User: What surface does this minibinder cover on its target, the secretion system C-terminal sorting domain-containing protein from a Psychroflexus species?

Target: MTQVDVSTTLSNTTITSNAVGAIYQWLDCNNGNSDIAGETNNTYTATTNGSYAVRVTQNGCTGTSDCVEISTLGLTTNSFSNEIKIYPNPTNNSFEISFKNNQKELKINIYSSLGQLIKTRIFDNTDRILMNLNQPSGIYFVECINDKGNKSISKLIKK

Starting binder: SDESEARRRRLAEAMARNYREAADLHEKTMRALMDDDDEEAIKAFAQILRIYRQNRRRQRRYQELLEEA

Structure prediction before any mutation:
Amino acid sequence: MTQVDVSTTLSNTTITSNAVGAIYQWLDCNNGNSDIAGETNNTYTATTNGSYAVRVTQNGCTGTSDCVEISTLGLTTNSFSNEIKIYPNPTNNSFEISFKNNQKELKINIYSSLGQLIKTRIFDNTDRILMNLNQPSGIYFVECINDKGNKSISKLIKK
Amino acid sequence: SDESEARRRRLAEAMARNYREAADLHEKTMRALMDDDDEEAIKAFAQILRIYRQNRRRQRRYQELLEEA
Repeated sequence: MTQVDVSTTLSNTTITSNAVGAIYQWLDCNNGNSDIAGETNNTYTATTNGSYAVRVTQNGCTGTSDCVEISTLGLTTNSFSNEIKIYPNPTNNSFEISFKNNQKELKINIYSSLGQLIKTRIFDNTDRILMNLNQPSGIYFVECINDKGNKSISKLIKK
Repeated sequence: SDESEARRRRLAEAMARNYREAADLHEKTMRALMDDDDEEAIKAFAQILRIYRQNRRRQRRYQELLEEA
């Protein structure tokens, strides 16, 4: 049986199967790898954040790609992101994250510019969080995740 | 088995591609930050986080296949 190329390439929110001239079916990994109706091109452009794969059939052989997570839809323009303020930015050490509405559960991750996780904190039933960043001067990324799985990433400058 | 070895090889190749992609994404993130383009920097950075999560999953699967062999 000839091996089928199941690799993919992600650009922004569009996933491309690297198999050439194959039969494609895009799948929803968050719904039991179910077929996404009508999505049979070699590319799939996601309209919602989620996890997606492609089933590729070529020369009588069928394979399924790894699941590809789409998490960049609306990172700077979704309603959750628009309701979050971080100040002061730049900060000397202490900063506040404020939300327009009370958040039932929040997970806050702070990353270095190289993607190293610096700090993780979980908060319940609040609309304001006070944190500090005892780290070298530089650029950091603050990821906020609510109880519905909505994500926001903001740039934080440490003096 | 030959099938298990082929699966492990495909995982290793995918992880290697991800290392190369991560290097490109770090460069894109830095270039966007230098240009004061926060939206592009955040998008590129989010993809780095995706890659790290994906490679952690691949490493676990690779190890499972070794233990099954």

Advisor: Its two helices cover strands and loops, from the target's Tyr111, Gly115, Ile139 and Phe141 across to Leu10, Asp66 and Glu69. All structures and outcomes here are computed predictions, with no measurement behind them. Mutated residues are the binder's, their contact partners are the target's, and each mutant is compared with the baseline, the best design so far.

User: What about p.Ile42Val with p.Phe45Leu, in helix 2? Ile42 packs against Leu75, Thr76, Phe141 and Ile153, and Phe45 against Tyr111, Ser113, Gly115 and Phe141.

Advisor: The modelled interface deteriorates. Val42 keeps the same partners, but Leu45 retains only Phe141, suggesting that leucine cannot cover the patch as a flat ring does.

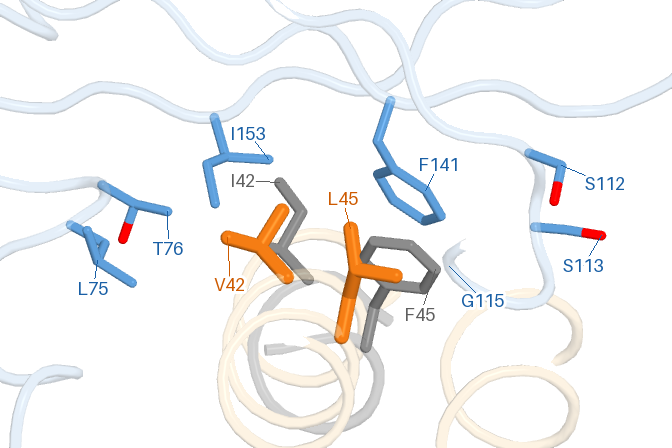
p.Ile42Val and p.Phe45Leu near Leu75, Gly115 and Phe141, with old side chains gray, new ones orange and target residues blue. Here and below, any dashes link polar atoms that lie close in one sampled model; the discussion ignores those that don't recur across predictions.

User: And p.Glu21Phe with p.Arg57Tyr? Glu21 grazes Leu10, while Arg57 has no lasting partner.

Advisor: The pair is predicted to be neutral and is not kept. Phe21 settles against Leu10 and Ser11 without evident benefit, and Tyr57 finds no steady contact.

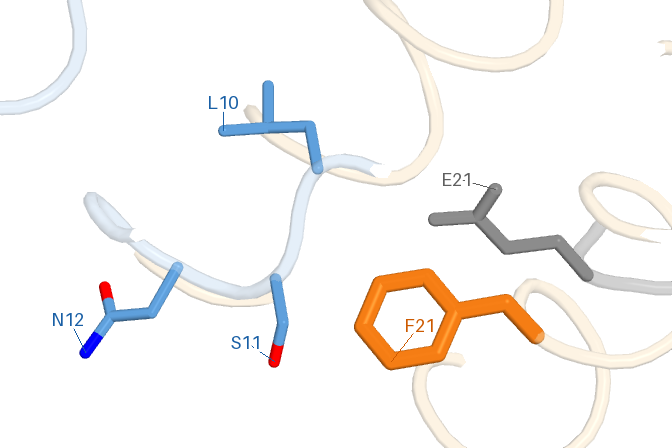
p.Glu21Phe beside Leu10, Ser11 and Asn12.

User: How do p.Ala14Gln and p.Tyr52Leu fare? Ala14 makes no steady contact, and Tyr52 rests on Gly115.

Advisor: The modelled interface improves, and both enter the baseline. Gln14 brushes Asp66 and Leu52 still meets Gly115. The binder's Leu49 now reaches Gly115 too, while its Arg53 gains a hydrogen bond to Tyr111 and a salt bridge to Glu143. A smaller residue at 52 may let the helix settle, though neither mutation is isolated.

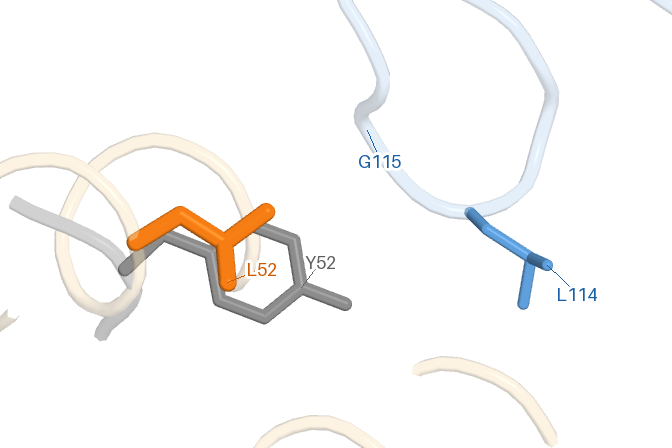
p.Tyr52Leu beside Leu114 and Gly115.

User: What happens with p.Arg50Gln and p.Arg53Lys? Arg50 lies against Leu10 and Glu69; Arg53 bonds to Tyr111 and Glu143, near the like-charged Lys151.

Advisor: The calculation sees little difference, so the baseline stays. Gln50 hydrogen-bonds to Ser71, while Lys53 trades arginine's partners for a salt bridge to Glu69. A gain and a loss may cancel.

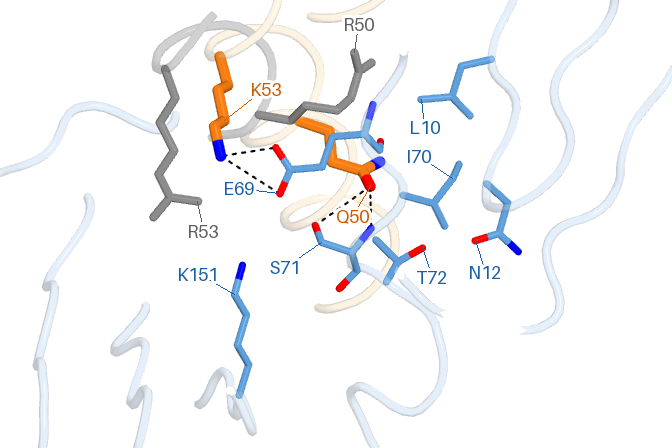
p.Arg50Gln and p.Arg53Lys near Leu10, Glu69, Ser71 and Lys151.

User: Consider p.Glu39Ile with p.Phe45Arg. Glu39 skims Thr76 and Thr77, and Phe45 covers the patch between Tyr111 and Phe141.

Advisor: This mutant is strongly disfavored by the calculation. The binder cannot be placed reliably, so its contacts are unknown. Burying a charge against a largely nonpolar patch is a plausible cause.

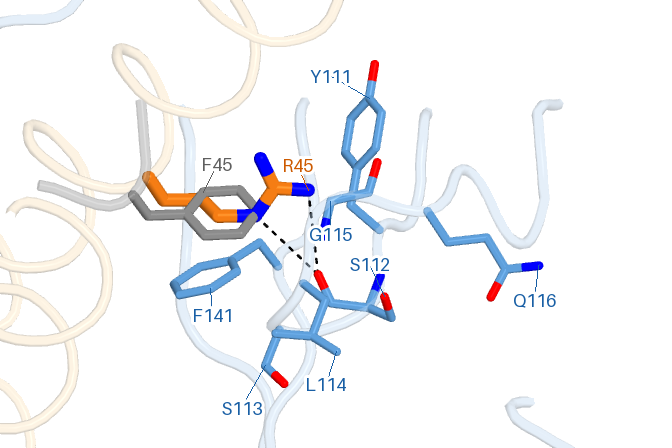
p.Phe45Arg with Tyr111, Ser113, Gly115 and Phe141.

User: What of p.Met30Tyr and p.Gln47Thr? Met30 lightly touches Ser113, as Gln47 does Asn12.

Advisor: They are predicted to weaken binding. Tyr30 hydrogen-bonds to Ser113, but Thr47 loses touch, and the binder's Leu49 and Leu52 both leave Gly115. The new bond may come at the expense of close packing.

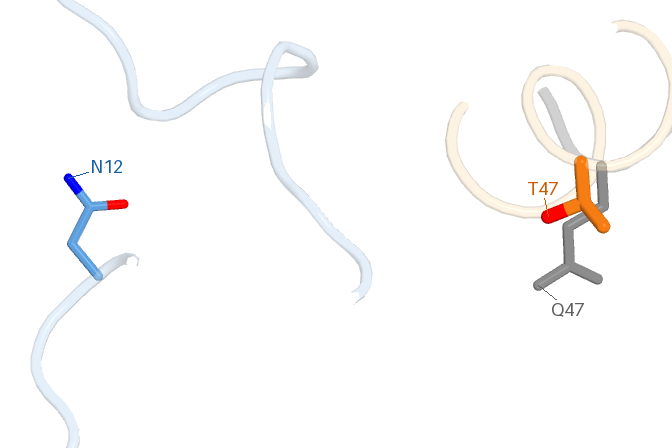
p.Gln47Thr beside Asn12.

User: Take p.Phe45His with p.Gln47Glu, where Phe45 sits on its patch and Gln47 grazes Asn12.

Advisor: The combination is predicted to be deleterious. His45 keeps Tyr111, Ser113 and Phe141 but misses Gly115, and Glu47 only brushes Leu10, Asn12 and Thr72. The smaller, more polar ring probably fits less well.

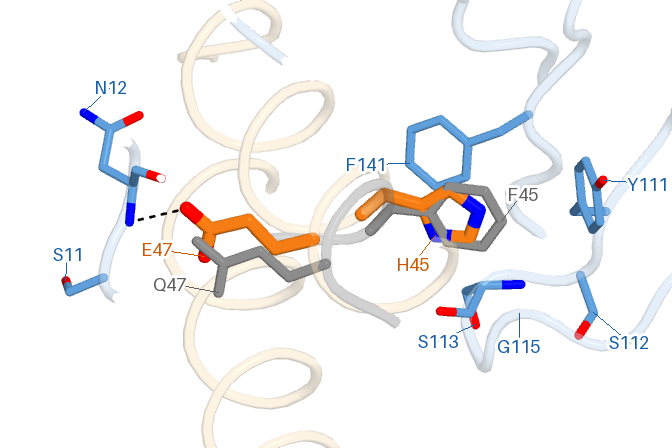
p.Phe45His and p.Gln47Glu near Asn12, Tyr111, Gly115 and Phe141.

User: And p.Asp38Glu with p.Phe45Met? Asp38 forms a salt bridge with Lys155, and Phe45 has its usual partners.

Advisor: These are predicted to destabilize the complex. Glu38 preserves the bridge, whereas Met45 holds Ser113 and Phe141 but loses Tyr111 and Gly115. Hydrophobicity without a broad ring seems insufficient.

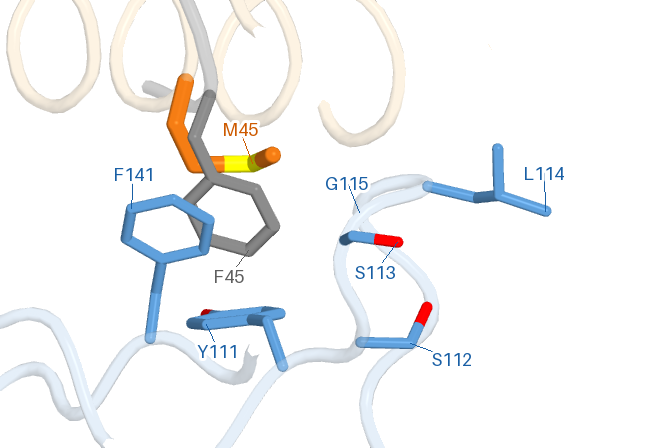
p.Phe45Met among Tyr111, Ser113, Gly115 and Phe141.

User: What about p.Ala46Gly and p.Arg53Gln? Ala46 just reaches Thr72, Leu75 and Ile153, and Arg53 bonds to Tyr111 and Glu143.

Advisor: The calculation disfavors them. Gly46 keeps the faint contacts, but Gln53 has no steady partner. Losing the salt bridge could explain this, as could glycine's tendency to loosen a helix.

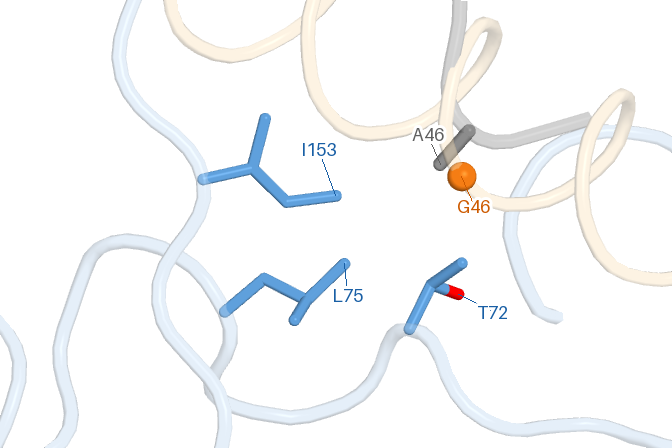
p.Ala46Gly facing Thr72, Leu75 and Ile153.

User: How does p.Arg50Gln do with p.Arg58Tyr? Arg50 rests on Leu10 and Glu69, and Arg58 now only skims Asp66.

Advisor: This mutant is predicted to strengthen binding and becomes the baseline. Gln50 packs against Leu10 and Thr72 and hydrogen-bonds to the backbones of Asn12 and Ser71, while Tyr58 leans on Asp66. The binder's Gln54 also engages Val68 and the Glu69 backbone. Amides can both donate and accept hydrogen bonds, which may suit this exposed backbone.

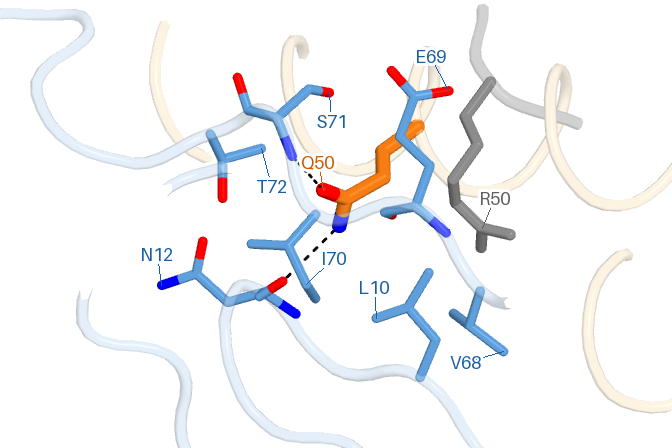
p.Arg50Gln among Leu10, Asn12, Ser71 and Thr72.

User: And p.Leu33Val with p.Ile48Gln? Leu33 contacts Ile139 and Lys155, while Ile48 grazes Leu114.

Advisor: The pair is predicted to stabilize the complex, and both are carried forward. Val33 keeps Ile139, and Gln48 hydrogen-bonds to the backbones of Ser113 and Leu114. Those bonds, impossible for an isoleucine side chain, plausibly outweigh some lost packing on Lys155 and Phe141.

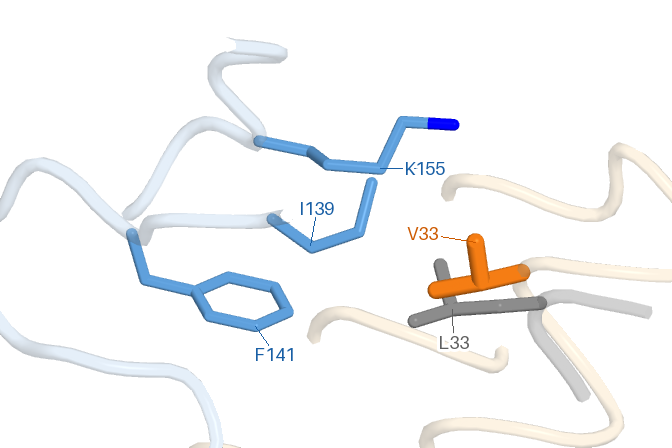
p.Leu33Val near Ile139, Phe141 and Lys155.

User: What do p.Arg53Lys and p.Gln54Phe do? Arg53 holds Tyr111 and Glu143; Gln54 touches Val68 and bonds to the backbones of Cys67 and Glu69.

Advisor: The modelled interface deteriorates. Lys53 loses both bonds yet stays near the positive Lys151, and Phe54 lies against Leu10 and Glu69. Its packing apparently cannot replace the polar network.

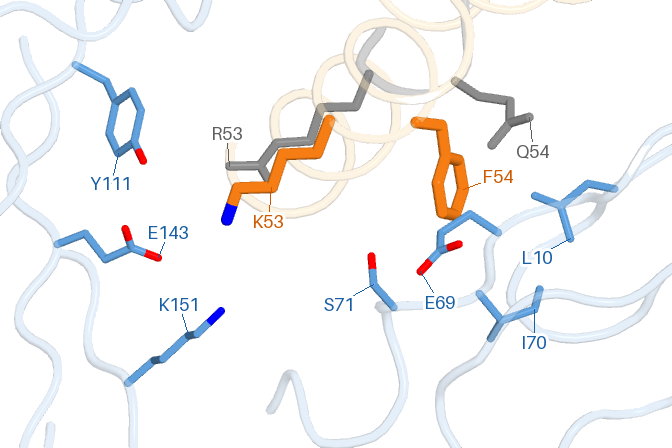
p.Gln54Phe and p.Arg53Lys near Leu10, Glu69, Tyr111 and Glu143.

User: Consider p.Ala6Thr with p.Phe45Tyr. Ala6 has no regular partner, and Phe45 still spans Tyr111, Ser113, Gly115 and Phe141.

Advisor: Predicted binding is about unchanged, and neither is adopted. Thr6 stays free. Tyr45 gives up Tyr111 but keeps the rest and hydrogen-bonds to the Ser112 backbone, consistent with this patch suiting a large aromatic ring.

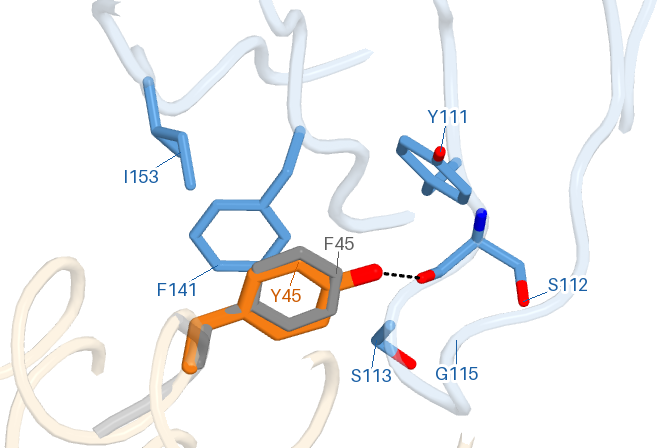
p.Phe45Tyr beside Tyr111, Ser112, Gly115 and Phe141.

User: What about p.Arg7His and p.Arg10Asn, early in helix 1, where neither arginine holds a steady contact?

Advisor: They are predicted to be neutral, leaving the baseline in place. His7 hydrogen-bonds to Asp66 and Asn10 meets Ser7, but these contacts may be too exposed to matter.

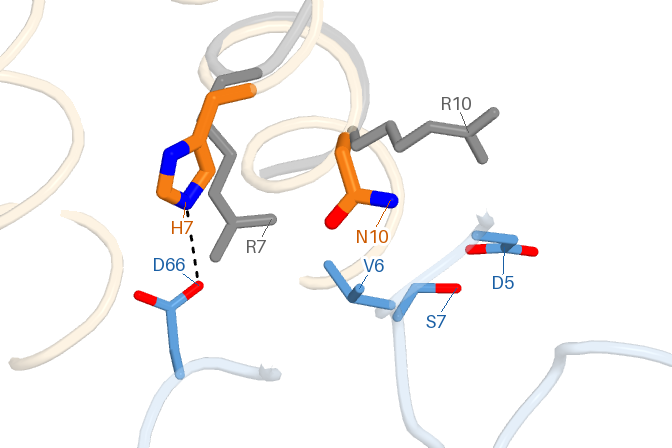
p.Arg10Asn and p.Arg7His near Ser7 and Asp66.

User: And the reversions p.Gln14Ala and p.Gln50Arg? Gln14 now rests on Ser7; Gln50 contacts Leu10, Thr72 and the backbones of Asn12 and Ser71.

Advisor: Reverting is predicted to weaken binding. Ala14 barely reaches Ser7 and Asn18. Arg50 bonds to Ser71, but the backbone bonds from binder positions 50 and 54 disappear, suggesting that glutamine at 50 helps seat its neighbor.

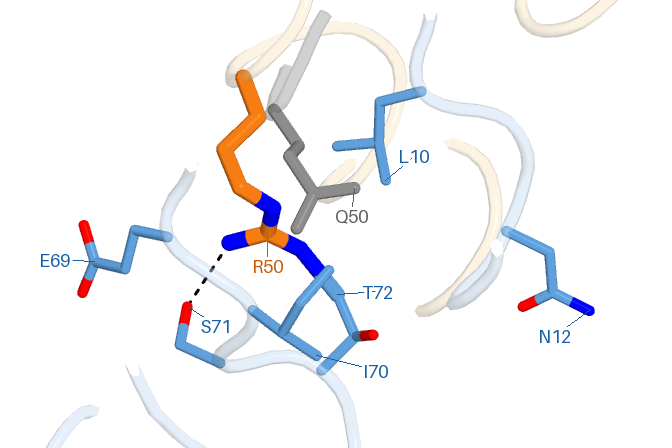
p.Gln50Arg among Leu10, Asn12, Glu69 and Ser71.

User: How about p.Arg17Thr with p.Leu49Phe? Arg17 skims Ser7, Thr8, Thr9 and Asn18, and Leu49 presses on Tyr111.

Advisor: This mutant is disfavored by the calculation. Thr17 loses contact. Phe49 still meets Tyr111, but the binder's Arg53 switches from Tyr111 and Glu143 to Glu69, perhaps crowded out by the ring.

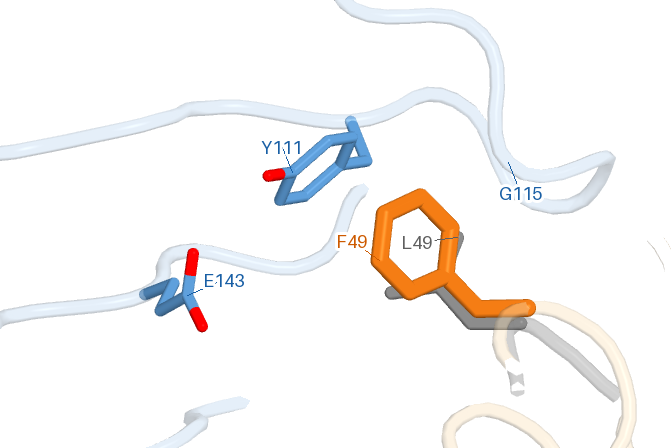
p.Leu49Phe near Tyr111, Gly115 and Glu143.

User: What comes of p.Glu3Asn and p.Gln14Met? Glu3 brushes Gln3, and Gln14 lies against Ser7.

Advisor: The modelled interface holds level, and the baseline stands. Asn3 has no steady partner and Met14 keeps Ser7, so an amide at 14 seems dispensable.

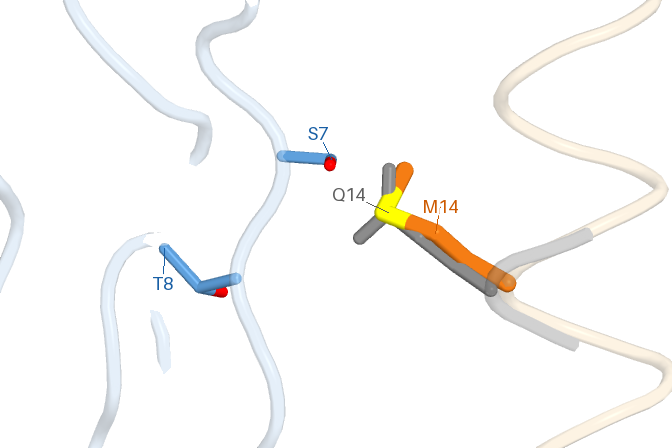
p.Gln14Met beside Ser7 and Thr8.

User: And p.Glu3Tyr with p.Ala6Val? Glu3 grazes Gln3, while Ala6 lacks a partner.

Advisor: The calculation is indifferent, so neither is kept. Tyr3 reaches Thr2 and Val6 stays free; this end of the binder appears to contribute little.

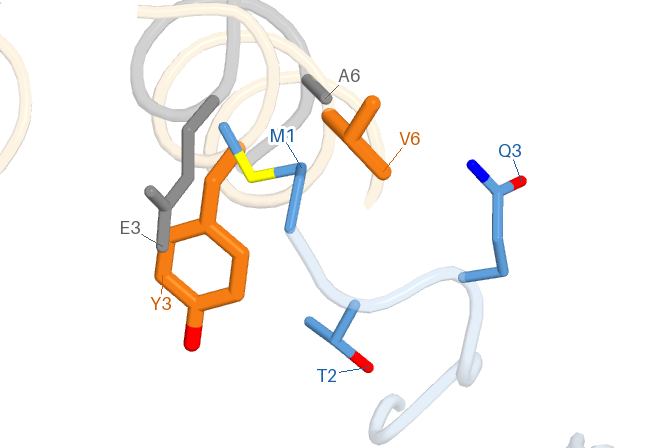
p.Glu3Tyr and p.Ala6Val near Met1, Thr2 and Gln3.

User: What about p.Ala46Leu with p.Gln47Glu? Ala46 lightly touches Thr72, Leu75 and Ile153, and Gln47 rests on Asn12.

Advisor: They are predicted to be deleterious. Leu46 packs against Leu75 and Ile153 and Glu47 keeps Asn12, but the binder's Gln48 loses its bond to the Leu114 backbone. Added bulk may shift the helix, though the new charge could also be responsible.

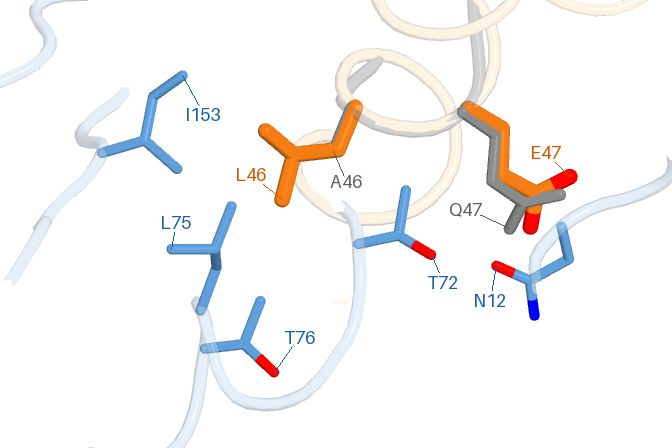
p.Ala46Leu and p.Gln47Glu near Asn12, Leu75 and Ile153.

User: Which design comes out best overall?

Advisor: The one carrying p.Ala14Gln, p.Leu33Val, p.Ile48Gln, p.Arg50Gln, p.Tyr52Leu and p.Arg58Tyr. The calculation favors it greatly over the start and places its interface confidently.

Final binder: SDESEARRRRLAEQMARNYREAADLHEKTMRAVMDDDDEEAIKAFAQQLQILRQNRRYQRRYQELLEEA

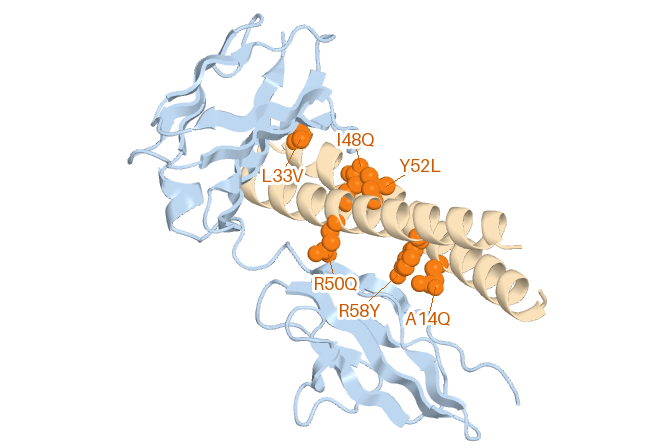
The whole final complex, with the target pale blue, the binder pale orange and side chains that differ from the start as orange spheres.

User: So what does this target want from a binder?

Advisor: The predictions favor an interface carried mainly by helix 2, though paired mutations leave individual credit uncertain. They favor phenylalanine or tyrosine at binder position 45, over the target's Gly115 and Phe141, with aliphatic residues at 33, 42 and 49 against Ile139, Ile153 and Tyr111. Around these, they favor glutamines at 48, 50 and 54 bonding to target backbone, arginine at 53 for Tyr111 and Glu143, and an acid at 38 facing Lys155. The best design also has Leu52 and Tyr58, while the start of helix 1 appears tolerant.

The predictions argue against smaller or charged residues at 45, glycine or leucine in place of Ala46, aromatic rings at 49 or 54, and changes that cost the backbone hydrogen bonds.